Interviewer: The target is a TerB family tellurite resistance protein from Acanthopleuribacteraceae.

Target sequence: MVRGNRARARAAAVKVMAKMALMDERFRASERAFLRDMMPPPADDAAIDRLLESVRHESLDSLTSEIRTYEDRFFIALRAFAMAHVDRDYDSREEKAFLRLVTLLGIKPEDRKLIEETQQRDRHETDFEPNPRLEQLFVRSSFAPMAK

Starting binder: SEEEEAKIKAAKVHKKFLKEQLFFLKRRIQRTDDPEEKEEYREAVRERLEKWKYFAKITPDPDDEKYEEKFKQVL

Predicted complex (target, then binder):
């Protein structure tokens, strides 16, 4: 696996997530916290505001084109789905935005089902039903959430 | 507070995905014979474990100590 573009992949992912938060029409506290955790420090309110402004006039098409590998595309779709469900019921606006995202990212129908299943389940070592497809997708992703 | 609740909710999501990445990496290390490949996966574990521990402090779980010990087994 090529690991040389992790910073670029992370920057592209952060922009996609910021755009998804803007498409929700309400910028929620949970979305702000989520973006803060994905940004390099310092991720104060001014940095978040600059990020949101940088993507405000970008199309989701343009932003998603910067996510190069399928594994990174899958992981971003997974995170966007999780963000949409983090603090309340998933509504039709969020569903429409997510469907557009997965279309632009080229997420296969079977992998979209994995996203939904992953959101509903908490997996740990005692799960004896290994999923080779999910393992490949999770292992080959270029990035993890921000550590300090 | 609303801000603190939001911070905890976001951290729970990141922690969950890191936990799954760590378990899958652990499985990969256990099944890989190539020492160079093993070490590449171990580096990925170290990186993600640090991030997982960061979020675990924000949203502690009684099982966290057990999971951390399991993740360390392959290092």
């Amino acid at each position: 696996m090529v690991r040389g573009n992790r910073a670029r992949a992370r920057a592209a992912a952060v922009k996609v997530m910021a755009k998804m938060a803007l498409m929700d029409e309400r910028f929620r506290a949970s979305e702000r916290a989520f973006l803060r955790d994905m940004m390099p420090p310092p991720a104060d309110d001014a940095a978040i505001d600059r990020l949101l402004e940088s993507v405000r006039h970008e199309s989701l098409d343009s932003l998603t084109s910067e996510i190069r590998t399928y594994e990174d595309r899958f992981f971003i779709a997974l995170r966007a789905f999780a963000m949409a469900h983090v603090d309340r019921d998933y509504d039709s606006r969020e569903e429409k935005a997510f469907l557009r995202l997965v279309t632009l990212l080229g997420i296969k129908p079977e992998d979209r089902k994995l996203i939904e299943e992953t959101q509903q389940r908490d997996r740990h070592e005692t799960d004896f039903e290994p999923n080779p497809r999910l393992e490949q997708l999770f292992v080959r992703s270029s990035f993890a959430p921000m550590a300090k | 507070s609303e801000e603190e609740e939001a911070k905890i909710k976001a951290a729970k999501v990141h922690k969950k995905f890191l936990k799954e990445q760590l378990f899958f990496l652990k499985r990969r290390i256990q099944r890989t014979d190539d020492p160079e490949e093993k070490e590449e996966y171990r580096e990925a574990v170290r990186e993600r474990l640090e991030k997982w521990k960061y979020f675990a402090k924000i949203t502690p779980d009684p099982d966290d100590e057990k999971y951390e010990e399991k993740f360390k087994q392959v290092l």

Designer: All structures and binding outcomes here are computational predictions, not measurements.

Interviewer: What does the first step, K7R/Q21H, do to the binder?

Designer: Predicted affinity holds about level, so the start remains the running best. Position 7 grazes target Ala33 either way, while His21 keeps glutamine's contact with target Phe138 but loses Phe75 as the binder shifts.

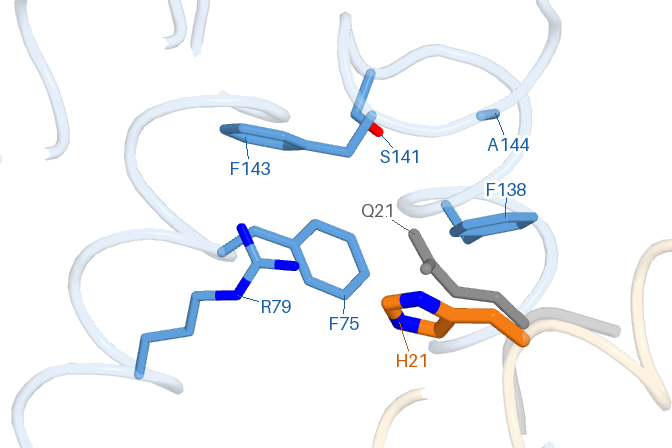
Q21H near target Phe75 and Phe138, with the old side chain gray, the new orange and target residues blue. Here and below, any dashes link polar atoms that lie close in one sampled model; the text counts only contacts that most of the models share.

Interviewer: And F24I/R27H?

Designer: Predicted affinity rises, making this the running best. The binder shifts, and Ile24 adds target Pro130 to phenylalanine's partners, Leu134, Glu135 and Phe138. His27 hydrogen-bonds to target Glu135, replacing arginine's salt bridge. A compact, branched side chain may suit this largely nonpolar patch, though either substitution could be responsible.

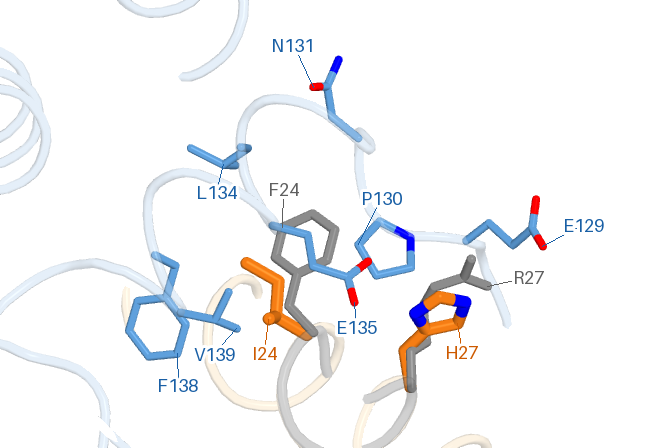
F24I/R27H near target Pro130, Leu134, Glu135 and Phe138.

Interviewer: What about A6W/K16H?

Designer: Predicted affinity falls sharply, and neither is kept. Alanine sits against target Ala29 and Ser30, whereas bulky Trp6 meets Asp87 instead. His16 trades lysine's hydrogen bonds to the target backbone at Gln119 and Arg121 for bonding at Thr118.

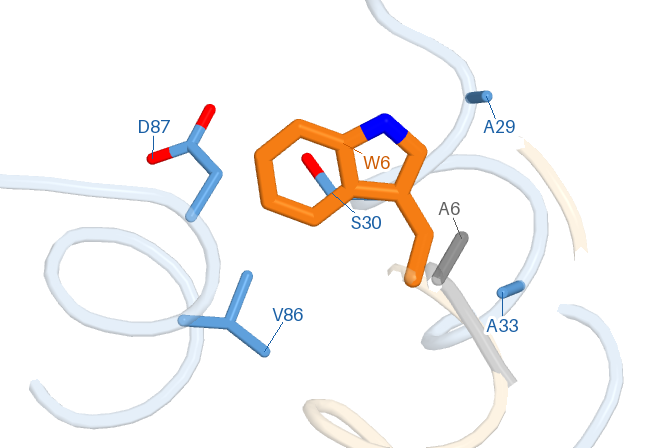
A6W near target Ala29, Ser30 and Asp87.

Interviewer: How does K19W/Q21W fare?

Designer: Predicted affinity falls, so the pair is dropped. Both tryptophans touch more of the target, Trp19 reaching Phe128 and Trp21 reaching Phe143. However, binder Lys19's hydrogen bond to the target's Arg123 backbone disappears, and the added surface may not repay lost polar contacts.

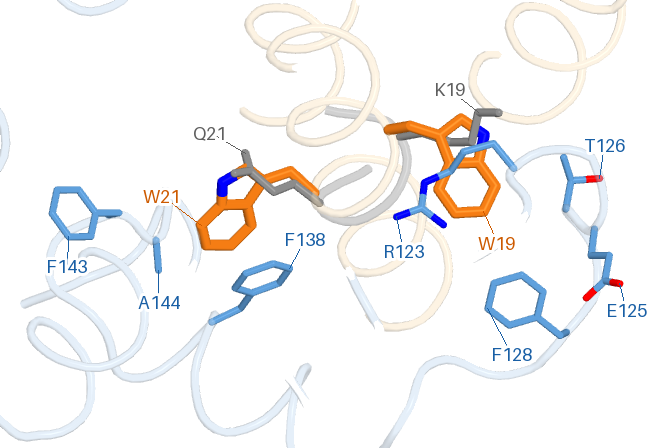
K19W/Q21W near target Arg123, Phe128, Phe138 and Phe143.

Interviewer: And Q21S/E40D?

Designer: Predicted affinity hardly moves, and the running best stands. Both shorter side chains keep their target partners: Phe138 for Ser21, Met146 for Asp40.

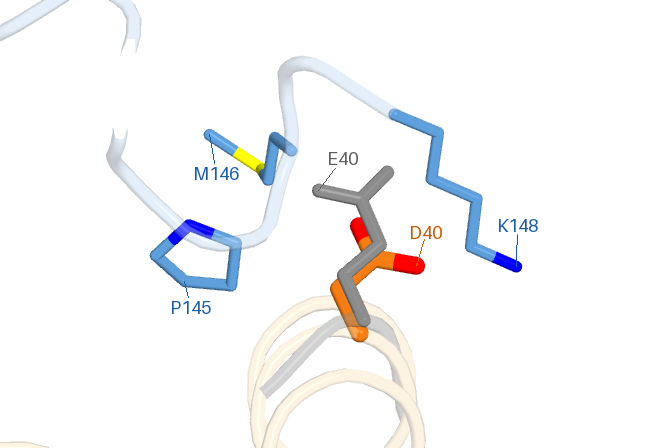
E40D near target Pro145 and Met146.

Interviewer: What comes of K19Q/Y41M?

Designer: A fall in predicted affinity, so neither stays. Gln19 loses the hydrogen bond to the target's Arg123 backbone, and Met41 only brushes target Pro145, where tyrosine rests. Aromatic rings often sit well against proline, which may matter here.

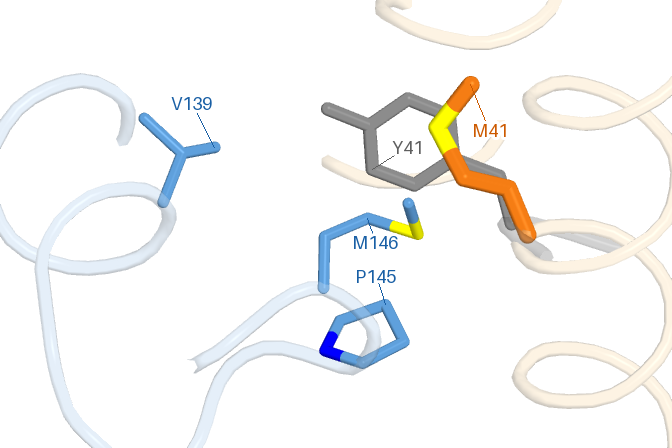
Y41M near target Pro145 and Met146.

Interviewer: What about K16I/A44L?

Designer: Predicted affinity falls steeply, and both are discarded. Isoleucine's side chain cannot replace lysine's hydrogen bonds to the target backbone. Leu44 loses alanine's contact with target Pro145, and binder Tyr41 loses that contact too, suggesting leucine is too bulky.

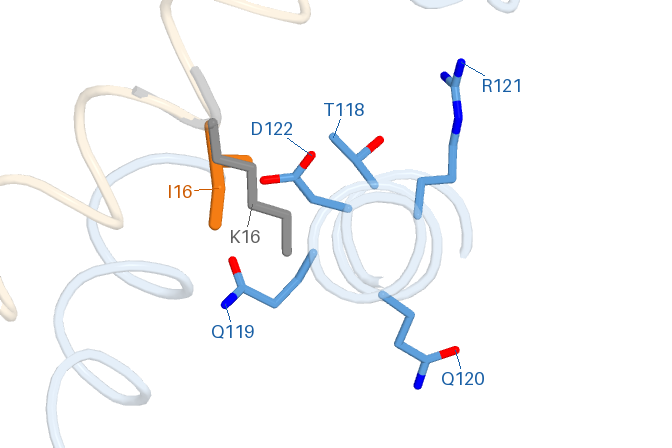
K16I near target Gln119 and Arg121.

Interviewer: And K16L/R28I?

Designer: Predicted affinity falls, leaving the running best unchanged. Leu16 touches target Gln119 without lysine's hydrogen bonds. Ile28 touches target Glu135 but gives up arginine's salt bridge there and its contact with Val139. Nonpolar contact seems a poor replacement.

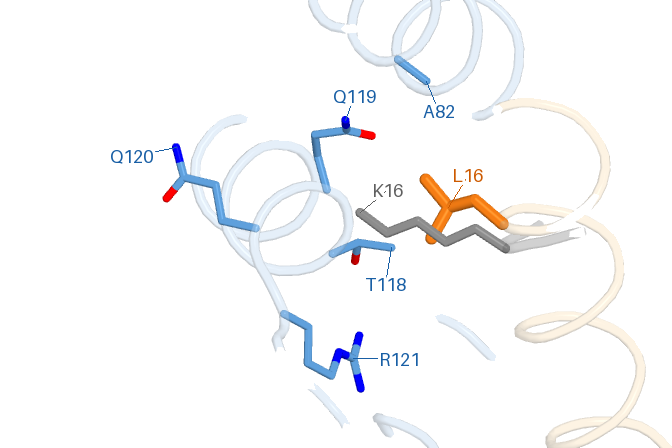
K16L near target Gln119 and Arg121.

Interviewer: How about K16A/I24A?

Designer: The fall in predicted affinity is large, so neither carries forward. Ala16 has no stable target contact, and Ala24 retains only target Glu135, losing Pro130, Leu134 and Phe138. Both are probably too short.

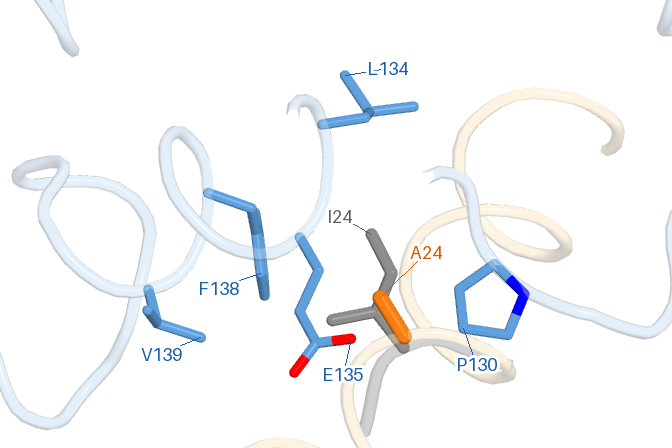
I24A near target Pro130, Leu134, Glu135 and Phe138.

Interviewer: What does K9L/E40Y do?

Designer: Predicted affinity is about the same, and the running best stays. Leu9, like lysine, lies against target Asp87. Tyr40 exchanges glutamate's contact with target Met146 for a glancing one with Pro145.

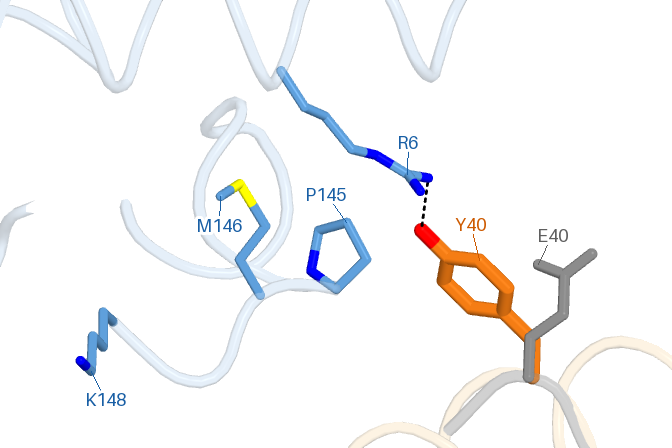
E40Y near target Pro145 and Met146.

Interviewer: And K16D/K66T?

Designer: Predicted affinity falls, and the pair is set aside. Thr66 preserves contact with target Thr126. Asp16 meets target Arg123 but loses lysine's backbone bonds, plausibly because a carboxylate cannot donate hydrogen bonds to carbonyls.

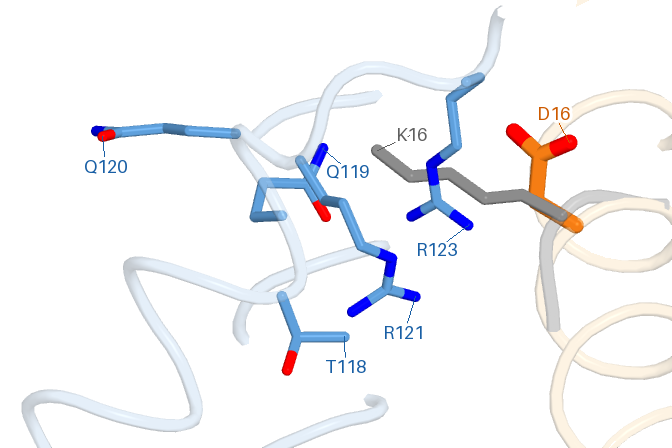
K16D near target Gln119, Arg121 and Arg123.

Interviewer: What happens with K7E/A10Y?

Designer: Predicted affinity falls a long way, so neither is retained. Glu7 loses a faint contact with target Ala33. Tyr10 keeps alanine's partners and adds hydrogen bonds to target Asp37 and Arg79, but binder His14 no longer nestles against target Phe34 and Asp37. The large ring may crowd it out.

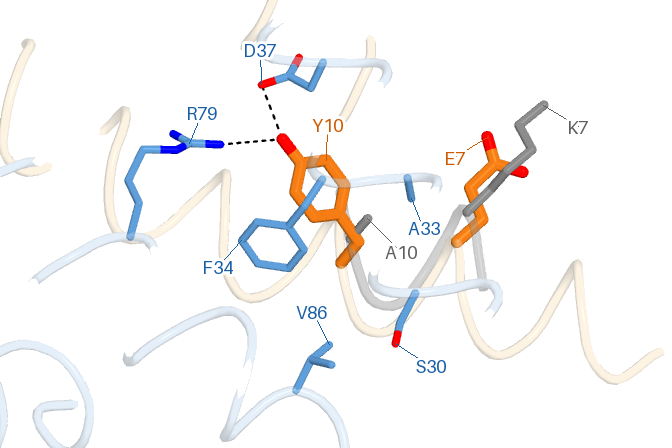
K7E/A10Y near target Ala33, Phe34, Asp37 and Arg79.

Interviewer: And E20Q/Y67E?

Designer: Predicted affinity falls, and both are dropped. Neutral Gln20 loses the salt bridges to target Arg121 and Arg123. Glu67 loses tyrosine's hold on the target loop, including backbone hydrogen bonds at Arg123, His124 and Glu125.

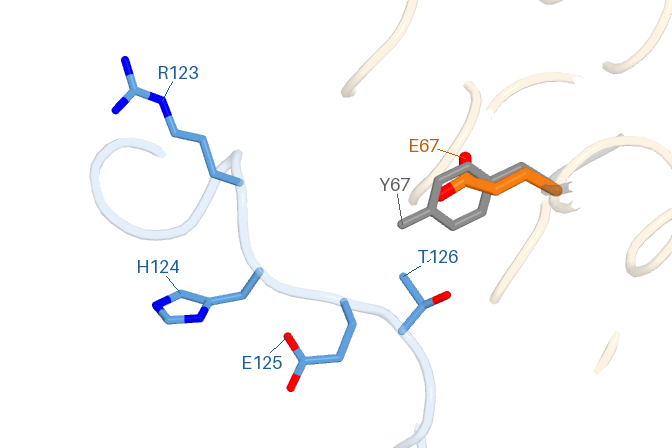
Y67E near target Arg123, His124, Glu125 and Thr126.

Interviewer: How does A10V/Q21E fare?

Designer: Predicted affinity rises, and both join F24I/R27H in the running best. Val10 adds target Ser30 to alanine's partners, Ala33 and Phe34, while Glu21 keeps glutamine's contact with target Phe138. Valine may fill the space without crowding, though its contribution is not isolated.

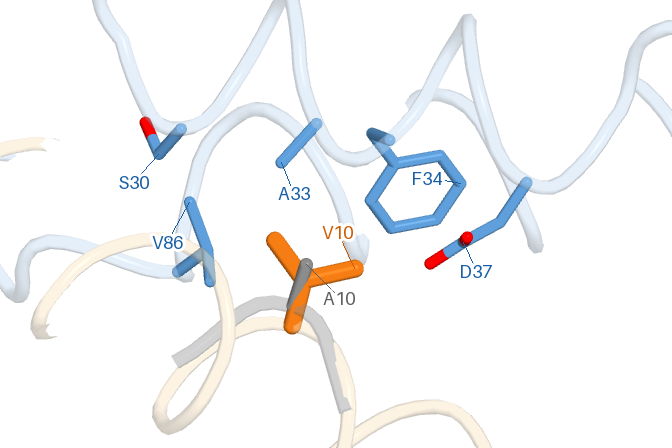
A10V near target Ser30, Ala33 and Phe34.

Interviewer: What about V10A/K70L?

Designer: Predicted affinity falls sharply, so Val10 and Lys70 stay. Ala10 no longer reaches target Ser30, and Leu70 loses target Thr126. Binder Phe23 and Lys26 also let go of target Asp127, so a looser hold on that loop may contribute.

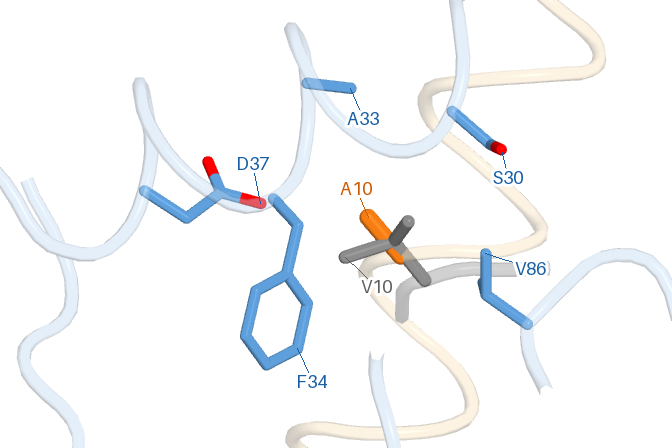
V10A near target Ser30, Ala33 and Phe34.

Interviewer: And E20N/A44G?

Designer: Little changes in predicted affinity, and the running best stands. Asn20 loses the salt bridges to target Arg121 and Arg123, and Gly44 only skims target Pro145, so the contacts don't explain this tolerance. It does suggest that losing binder Tyr67 matters more in E20Q/Y67E.

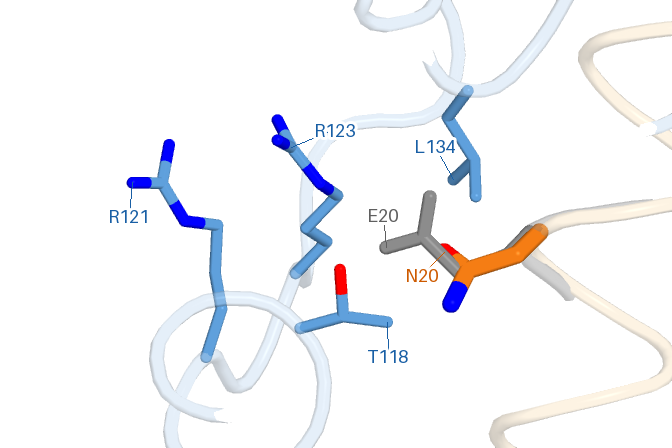
E20N near target Arg121 and Arg123.

Interviewer: What does V10N/Y67L do?

Designer: Predicted affinity falls heavily, and neither is kept. Asn10 loses target Ser30 and puts a polar amide against nonpolar Ala33 and Phe34. Leu67 still touches target Thr126 but lacks tyrosine's hydrogen bonds to the loop backbone.

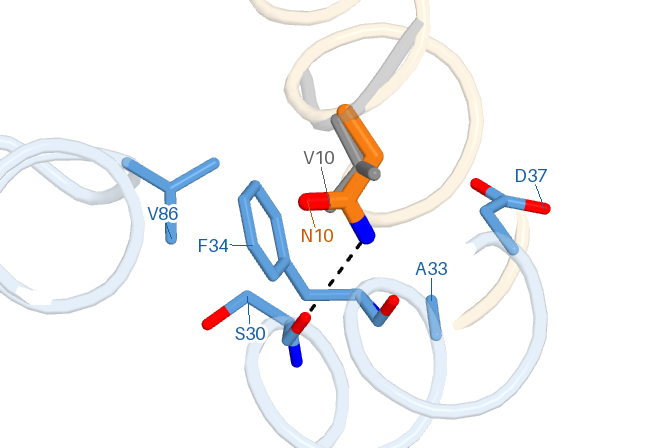
V10N near target Ser30, Ala33 and Phe34.

Interviewer: Which design is best overall?

Designer: The one carrying A10V/Q21E/F24I/R27H, with predicted affinity far above the start's and a confidently modelled interface.

Final binder: SEEEEAKIKVAKVHKKFLKEELFILKHRIQRTDDPEEKEEYREAVRERLEKWKYFAKITPDPDDEKYEEKFKQVL

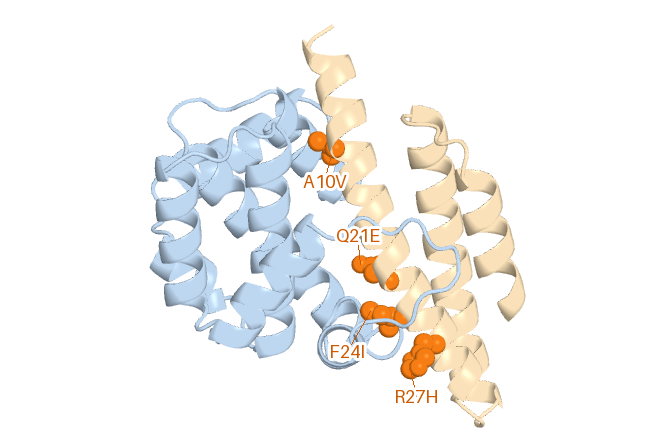
The final complex, with the target pale blue, the binder pale orange and side chains that differ from the start as orange spheres.

Interviewer: What does this target want from a binder?

Designer: Substitutions come in pairs, so individual preferences are inferences. On the binder's first helix, the predictions favor medium-sized nonpolar side chains: Val10 against target Ser30, Ala33 and Phe34, and Ile24 against target Pro130, Leu134 and Phe138. Binder Phe17, never varied, rests against target Leu78 and Ala82.

They also favor hydrogen-bond donors. Binder Lys16, Lys19 and Tyr67 engage the target backbone from Gln119 to Glu125, binder His14 meets target Asp37, and binder His27 and Arg28 hold target Glu135. Binder position 21 accepts several polar side chains, and 40 also seems tolerant.

The predictions disfavor bulk at binder positions 6, 10 and 44, a polar residue at 10, alanine at 24, and replacing Lys16, Lys19 or Tyr67 with side chains that give up their hydrogen bonds to the target backbone.